# Shaping a minibinder against a bacterial CDGSH iron-sulfur protein

The binder covers a surface made of an exposed strand edge, neighboring hydrophobic side chains, loops bearing positive charges, and the C-terminal tail. This surface belongs to a bacterial CDGSH iron-sulfur domain-containing protein.

Target sequence: MANEVTAREDGPYLVPGTATYTDADGNEQTTSGSMMALCRCGQSSNKPFCDGTHRKVDFKAPAITLKLNEA

Starting minibinder, 84 residues: GIPLPRIYPLRINSSLGISEYYVVDITIKDKNGKEREIFFLYRKNKDGSIQILFEDYHYPNFKISKEELERYRRIAEEVIRLLQ

Folding the sequences together gives this model.
Amino acid sequence: MANEVTAREDGPYLVPGTATYTDADGNEQTTSGSMMALCRCGQSSNKPFCDGTHRKVDFKAPAITLKLNEA
Amino acid sequence: GIPLPRIYPLRINSSLGISEYYVVDITIKDKNGKEREIFFLYRKNKDGSIQILFEDYHYPNFKISKEELERYRRIAEEVIRLLQ
């Protein structure tokens, strides 16, 4: 699990870990939790993160699992 | 349409260590002038190379050729190179 990146059926990319990033105002932010959901449908209002919009637009896409080696 | 790339760098701390990821969002216009977004997810390896993890688009009635997808992928990789 921790060494996998997945894409949910009809849903977002799921990337394990905690992200630090620079927001649109130039401020450094850090996500909470141990898993990030990234937009796949293209319609999130909080890109690059999923905000649930894929359900509203009836997004359809297959599930995918990719195993990662050490970076 | 004319591709319009946006890039979202993410420094991700996981059980695999700390790695830089890039979400690249390329906005294009389809034949009807409607904006479509094609997403790429990349990881930067320790040797400095970048590895594509996902390239995806799933819109009804919107198809791009393999050649077009490769062109957009090259644009995504060039944008990542400019950040480095």
């Amino acid at each position: 699990m921790a060494n996998e990146v997945t894409a949910r059926e009809d849903g977002p990319y799921l990337v394990p870990g905690t992200a630090t990033y620079t927001d649109a105002d130039g401020n450094e932010q850090t996500t909470s939790g141990s898993m990030m959901a990234l937009c796949r449908c293209g319609q999130s209002s909080n890109k690059p993160f999923c905000d649930g919009t894929h359900r509203k637009v009836d997004f359809k896409a297959p599930a995918i699992t990719l195993k990662l080696n050490e970076a | 349409g004319i591709p319009l790339p946006r890039i979202y760098p993410l420094r991700i701390n996981s059980s695999l260590g700390i790695s830089e990821y890039y979400v690249v969002d390329i906005t294009i216009k389809d034949k009807n002038g409607k904006e479509r977004e094609i997403f790429f997810l990349y990881r930067k390896n320790k040797d400095g190379s970048i590895q594509i993890l996902f390239e995806d688009y799933h819109y009804p009635n919107f198809k791009i050729s393999k050649e077009e997808l490769e062109r957009y992928r090259r644009i995504a990789e060039e944008v990542i190179r400019l950040l480095q």

All structures and binding effects here are model predictions, so experiments might show something different. Each trial makes replacements in the baseline, the best design so far, and these carry forward only if they improve on it.

## Trial 1: L10P and L53F

Binder L10, in strand 1, rests against target A19, Y21 and L38, while binder L53, in strand 4, meets target L66 and L68. I'd call this pair a heavy loser for predicted binding. The model finds no reliable bound arrangement. Proline may disrupt the strand that pairs with the target, but its effect cannot be separated from that of L53F.

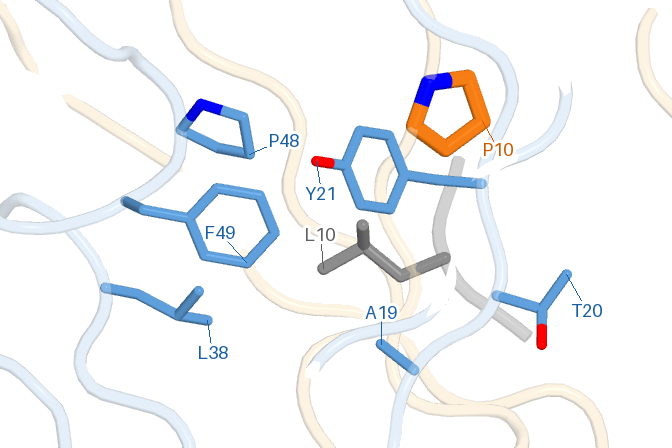
L10P overlaid on the baseline pose, with the old side chain gray, the new one orange, and target residues including A19, Y21 and L38 blue. These views use one predicted model apiece and draw its polar contacts as dashes; a bond that most other predictions lack is treated as absent in the text.

## Trial 2: Y21R

Binder Y21, in strand 2, only grazes target V15 and L68. When introduced into this binder, Y21R improves predicted binding, and it joins the baseline. Arginine just brushes target V15, and binder H58 loses contact with target P62. These contacts do not explain the gain.

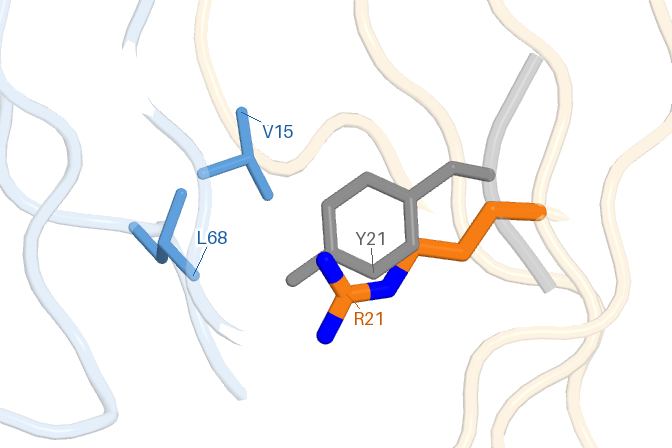
Y21R beside target V15 and L68.

## Trial 3: R43M

Binder R43, in strand 3, lightly touches target A71. Against the baseline, R43M is predicted to make a far poorer binder. Its placement becomes uncertain. Perhaps the positive charge matters near the target's tail, which carries the acidic E70.

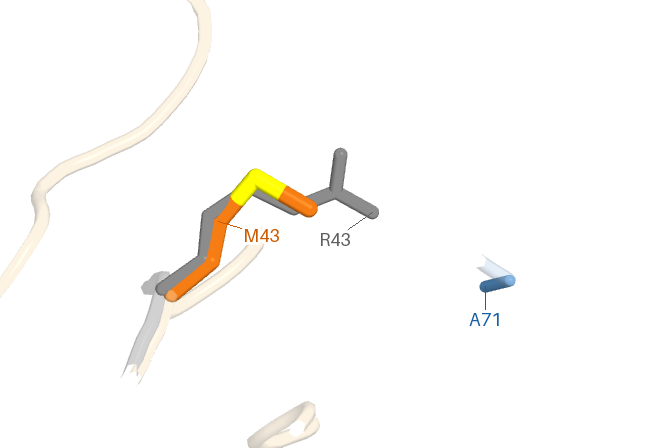
R43M overlaid on the baseline pose near target A71.

## Trial 4: Y8W

The binder is changed by Y8W in strand 1, where tyrosine lies against target K47 and P48. What follows for computed binding is little net effect, so tyrosine stays. Tryptophan keeps both contacts, suggesting that either aromatic side chain can cover this loop.

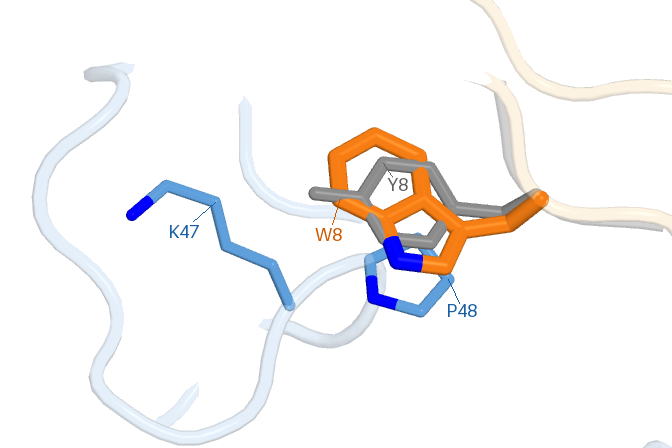
Y8W with target K47 and P48.

## Trial 5: Y59N

Binder Y59, in a loop, leans on target F59 and A61. The Y59N variant probably binds less strongly, according to the model. Asparagine keeps target F59 and hydrogen-bonds to the backbone of target R40, but loses target A61, and several contacts elsewhere loosen. The new bond may not repay the packing lost with a shorter side chain.

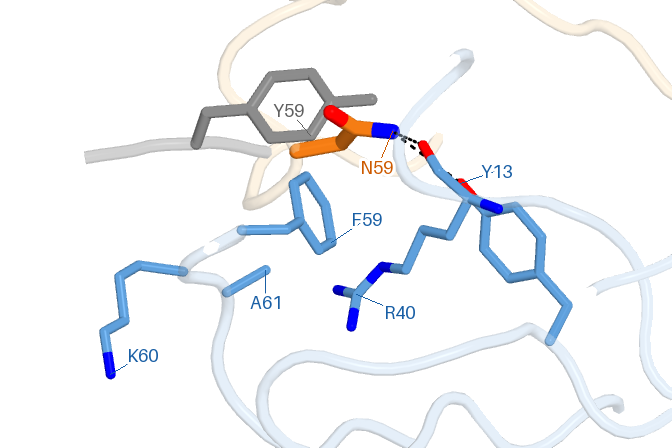
Y59N with target R40, F59 and A61.

## Trial 6: Q51F

Binder Q51, in strand 4, hydrogen-bonds to the backbone of target N69. Swapping in Q51F is expected to leave a much weaker binder. No dependable complex emerges. A phenylalanine side chain cannot make that bond, which may help secure the target's tail.

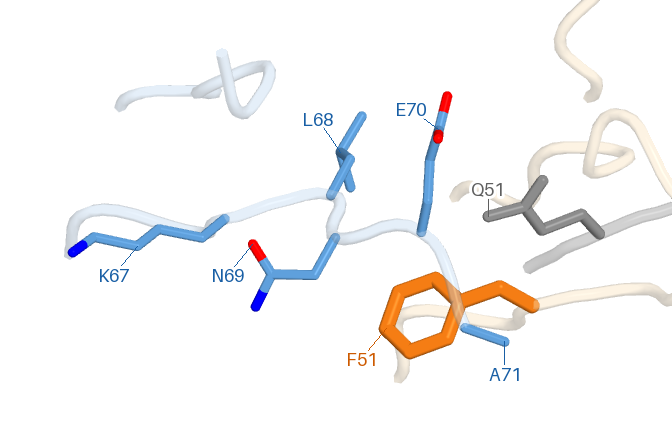
Q51F beside target residues K67 through A71.

## Trial 7: R6E

Binder R6, in strand 1, sits close to another positive charge, target K47. I'd call R6E a loser by a wide margin in predicted binding. The model cannot place the variant with confidence. Reversing the charge should relieve local repulsion, so this contact does not explain the result.

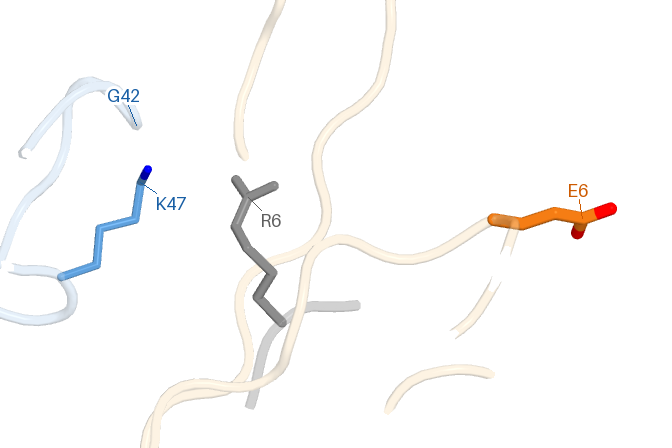
R6E overlaid on the baseline pose near target G42 and K47.

## Trial 8: R11I and D56W

Binder R11, in strand 1, touches target T20 and shares a backbone hydrogen bond with it. Binder D56, in strand 4, hydrogen-bonds to target Y13 and forms a salt bridge with target R40. Introduced together, these replacements severely impair modelled binding.

Isoleucine keeps only the backbone bond. Tryptophan lies against target Y13 and R40 but makes neither polar interaction. That loss is a plausible cause, though D56W is not tested alone.

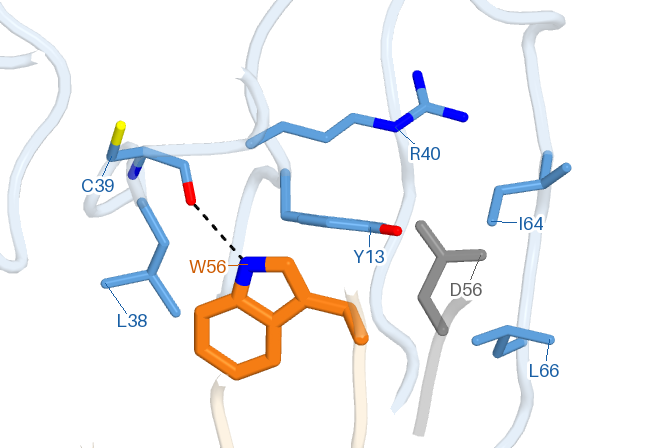
D56W with target Y13 and R40.

## Trial 9: R11K

The replacement R11K again alters the binder residue paired with target T20. Against the baseline, predicted binding is essentially unchanged, and arginine stays. Lysine keeps the backbone bond without the side-chain packing, suggesting that this packing contributes little.

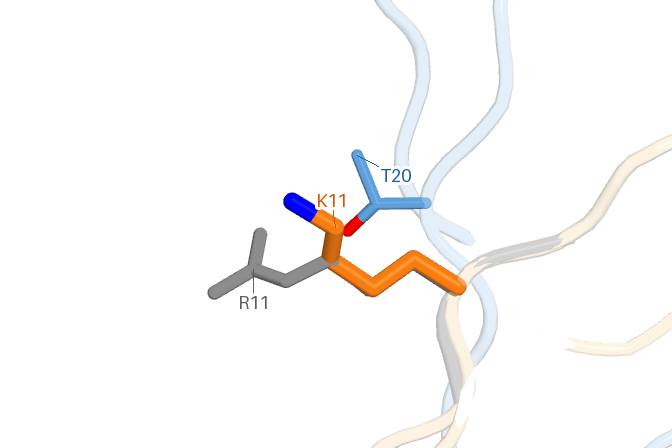
R11K beside target T20.

## Trial 10: F54Y and K66D

The binder is changed by F54Y and K66D. Its F54, in strand 4, nestles against target V5, Y13 and L66, while its K66, in the helix, has no persistent target contact. What follows is a large predicted impairment.

The binder shifts, and the new tyrosine retains only target L66. Binder I12 and V23 also lose packing. A hydroxyl may suit this hydrophobic patch poorly, although the helix charge reversal could contribute.

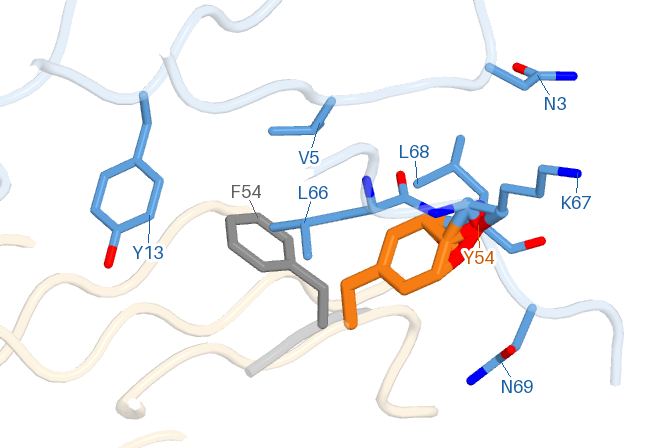
F54Y with target V5, Y13 and L66.

## Trial 11: F39Y and Y59D

Binder F39, in strand 3, contacts target Y13 and L38, and binder Y59 contacts target F59 and A61. This double variant is predicted to bind less strongly. The new tyrosine hydrogen-bonds to the backbone of target R40 and G42, but the aspartate makes no lasting contact. As in trial 5, shortening binder residue 59 may cost more than new hydrogen bonds return.

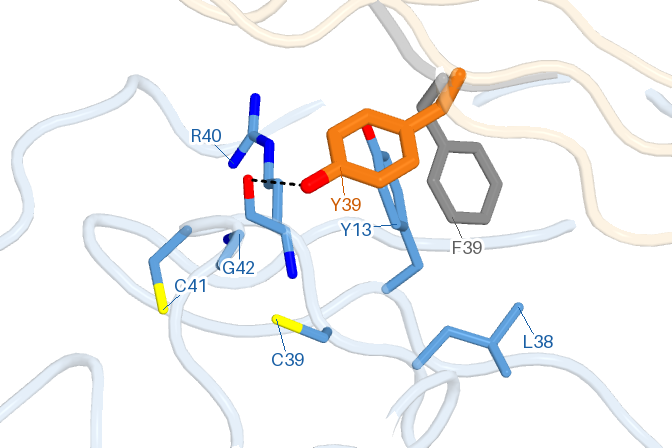
F39Y with target Y13, L38, R40 and G42.

## Trial 12: S14A and E37K

Binder S14, in a loop, skims target P16 and G17, and binder E37, in strand 3, rests on target G42. Swapping in both replacements is expected to weaken binding greatly. No convincing bound position remains. Lysine may be unwelcome beside the target loop carrying R40 and K47, but S14A could also be responsible.

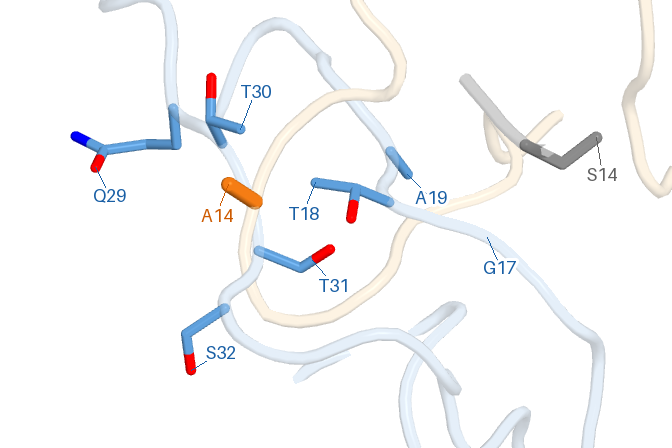
S14A overlaid on the baseline pose near target G17, T18 and A19.

## Trial 13: D25I

Binder D25, in strand 2, makes marginal contact with target K47. I'd call D25I a loser for predicted binding. Isoleucine has no consistent partner on the target. The aspartate may offer an electrostatic attraction that needs no close packing.

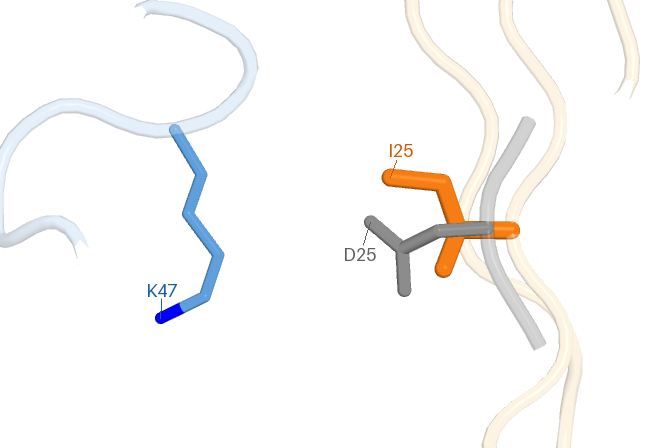
D25I near target K47.

## Trial 14: L41Y

Binder L41, in strand 3, makes no sustained contact with the target. When introduced here, L41Y sharply impairs computed binding. The bound arrangement becomes uncertain. No direct contact explains this, though the larger ring might crowd the interface or disturb the binder's fold.

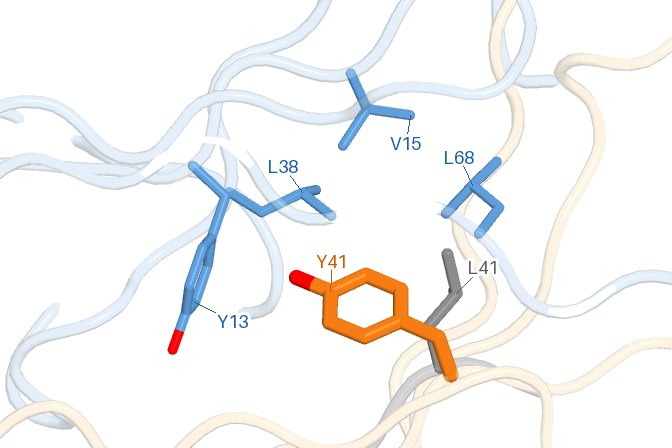
L41Y overlaid on the baseline pose near target Y13, V15, L38 and L68.

## Trial 15: F54M and Y59R

Binder F54 sits against target V5, Y13 and L66, and binder Y59 against target F59 and A61. Against the baseline, this pair is predicted to make a far better binder, and both replacements carry forward.

Methionine keeps phenylalanine's partners and adds target L68. Arginine touches target F59 and hydrogen-bonds to the backbone of target R40, despite that residue's like charge. Binder H58 regains target P62, while binder I12 loses target G17. Flexible methionine may fit the patch better, and arginine may combine asparagine's hydrogen bond with greater reach. Neither can be credited alone.

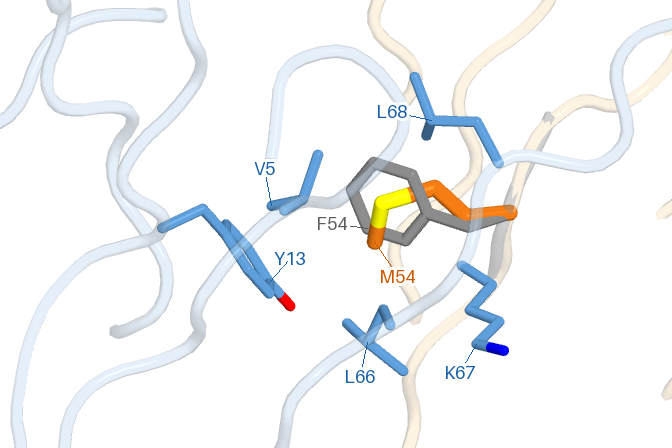
F54M with target V5, Y13, L66 and L68.

## Trial 16: Y8E and E37N

The binder is changed by Y8E and E37N, at residues that cover target K47 and P48, and target G42, respectively. What follows is a steep fall in predicted binding. The model settles on no trustworthy complex. Losing the aromatic ring is a possible cause, consistent with tryptophan being tolerated, but so is losing the charge of binder E37.

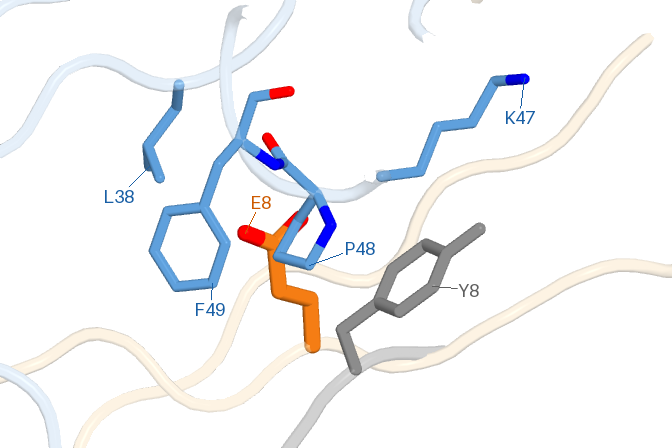
Y8E overlaid on the baseline pose near target K47, P48 and F49.

## Trial 17: I12V

Binder I12, in strand 1, now contacts target M36. The I12V variant probably binds more strongly, the model predicts, and it becomes the baseline. Valine keeps target M36 and recovers target G17, while binder L53 loses contact with target E70. The smaller side chain still favors a strand and may sit more snugly against the target's edge.

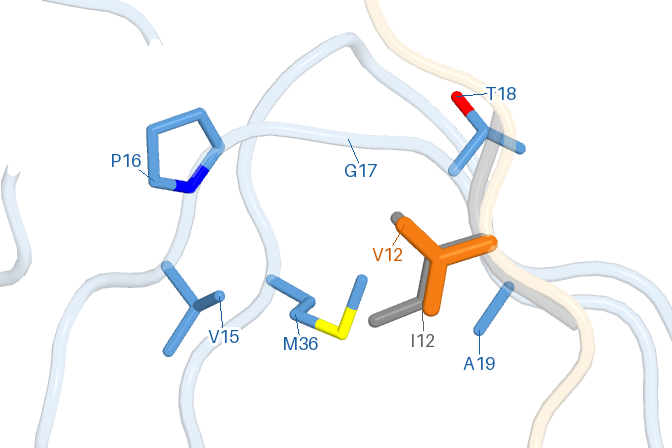
I12V with target G17, A19 and M36.

## The resulting design

The best design carries I12V, Y21R, F54M and Y59R, and is predicted to bind far better than the start.

Final sequence: GIPLPRIYPLRVNSSLGISERYVVDITIKDKNGKEREIFFLYRKNKDGSIQILMEDYHRPNFKISKEELERYRRIAEEVIRLLQ

In its confidently modelled interface, binder R21 and R43 both form salt bridges with target E70, a possible explanation for trials 2 and 3.

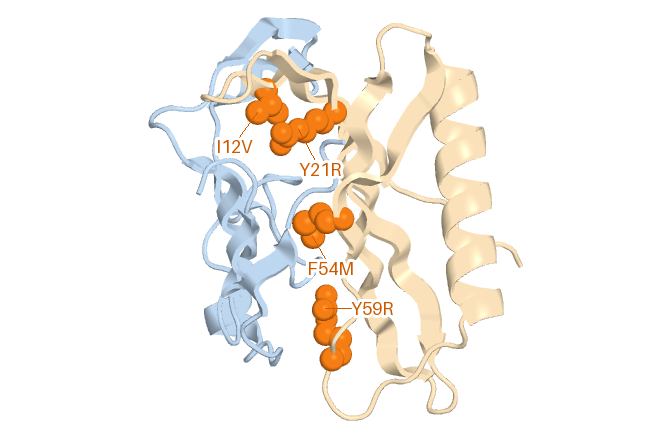
The final complex, with the target pale blue, the binder pale orange, and the side chains changed by I12V, Y21R, F54M and Y59R as orange spheres.

## What this target wants from a binder

The predictions favor an intact strand whose backbone at binder positions 11 and 13 pairs with target T20 and T18, supported by leucine at binder position 10 and a compact valine at 12. An aromatic residue at binder position 8 covers target K47 and P48.

The hydrophobic patch around target V5, Y13, L66 and L68 appears to suit a nonpolar side chain at binder position 54, with methionine faring best when accompanied by arginine at binder position 59. Favored polar contacts join binder D56 to target Y13 and R40, and binder Q51, R21 and R43 to the target's tail.

The predictions disfavor a short polar residue at binder position 59, tyrosine at 41, glutamate at 6, and the hydrophobic replacements tried at 25, 43 and 51. Paired replacements caution, less conclusively, against proline in strand 1, a hydroxyl at binder position 54, and removing the acids at binder positions 37 and 56.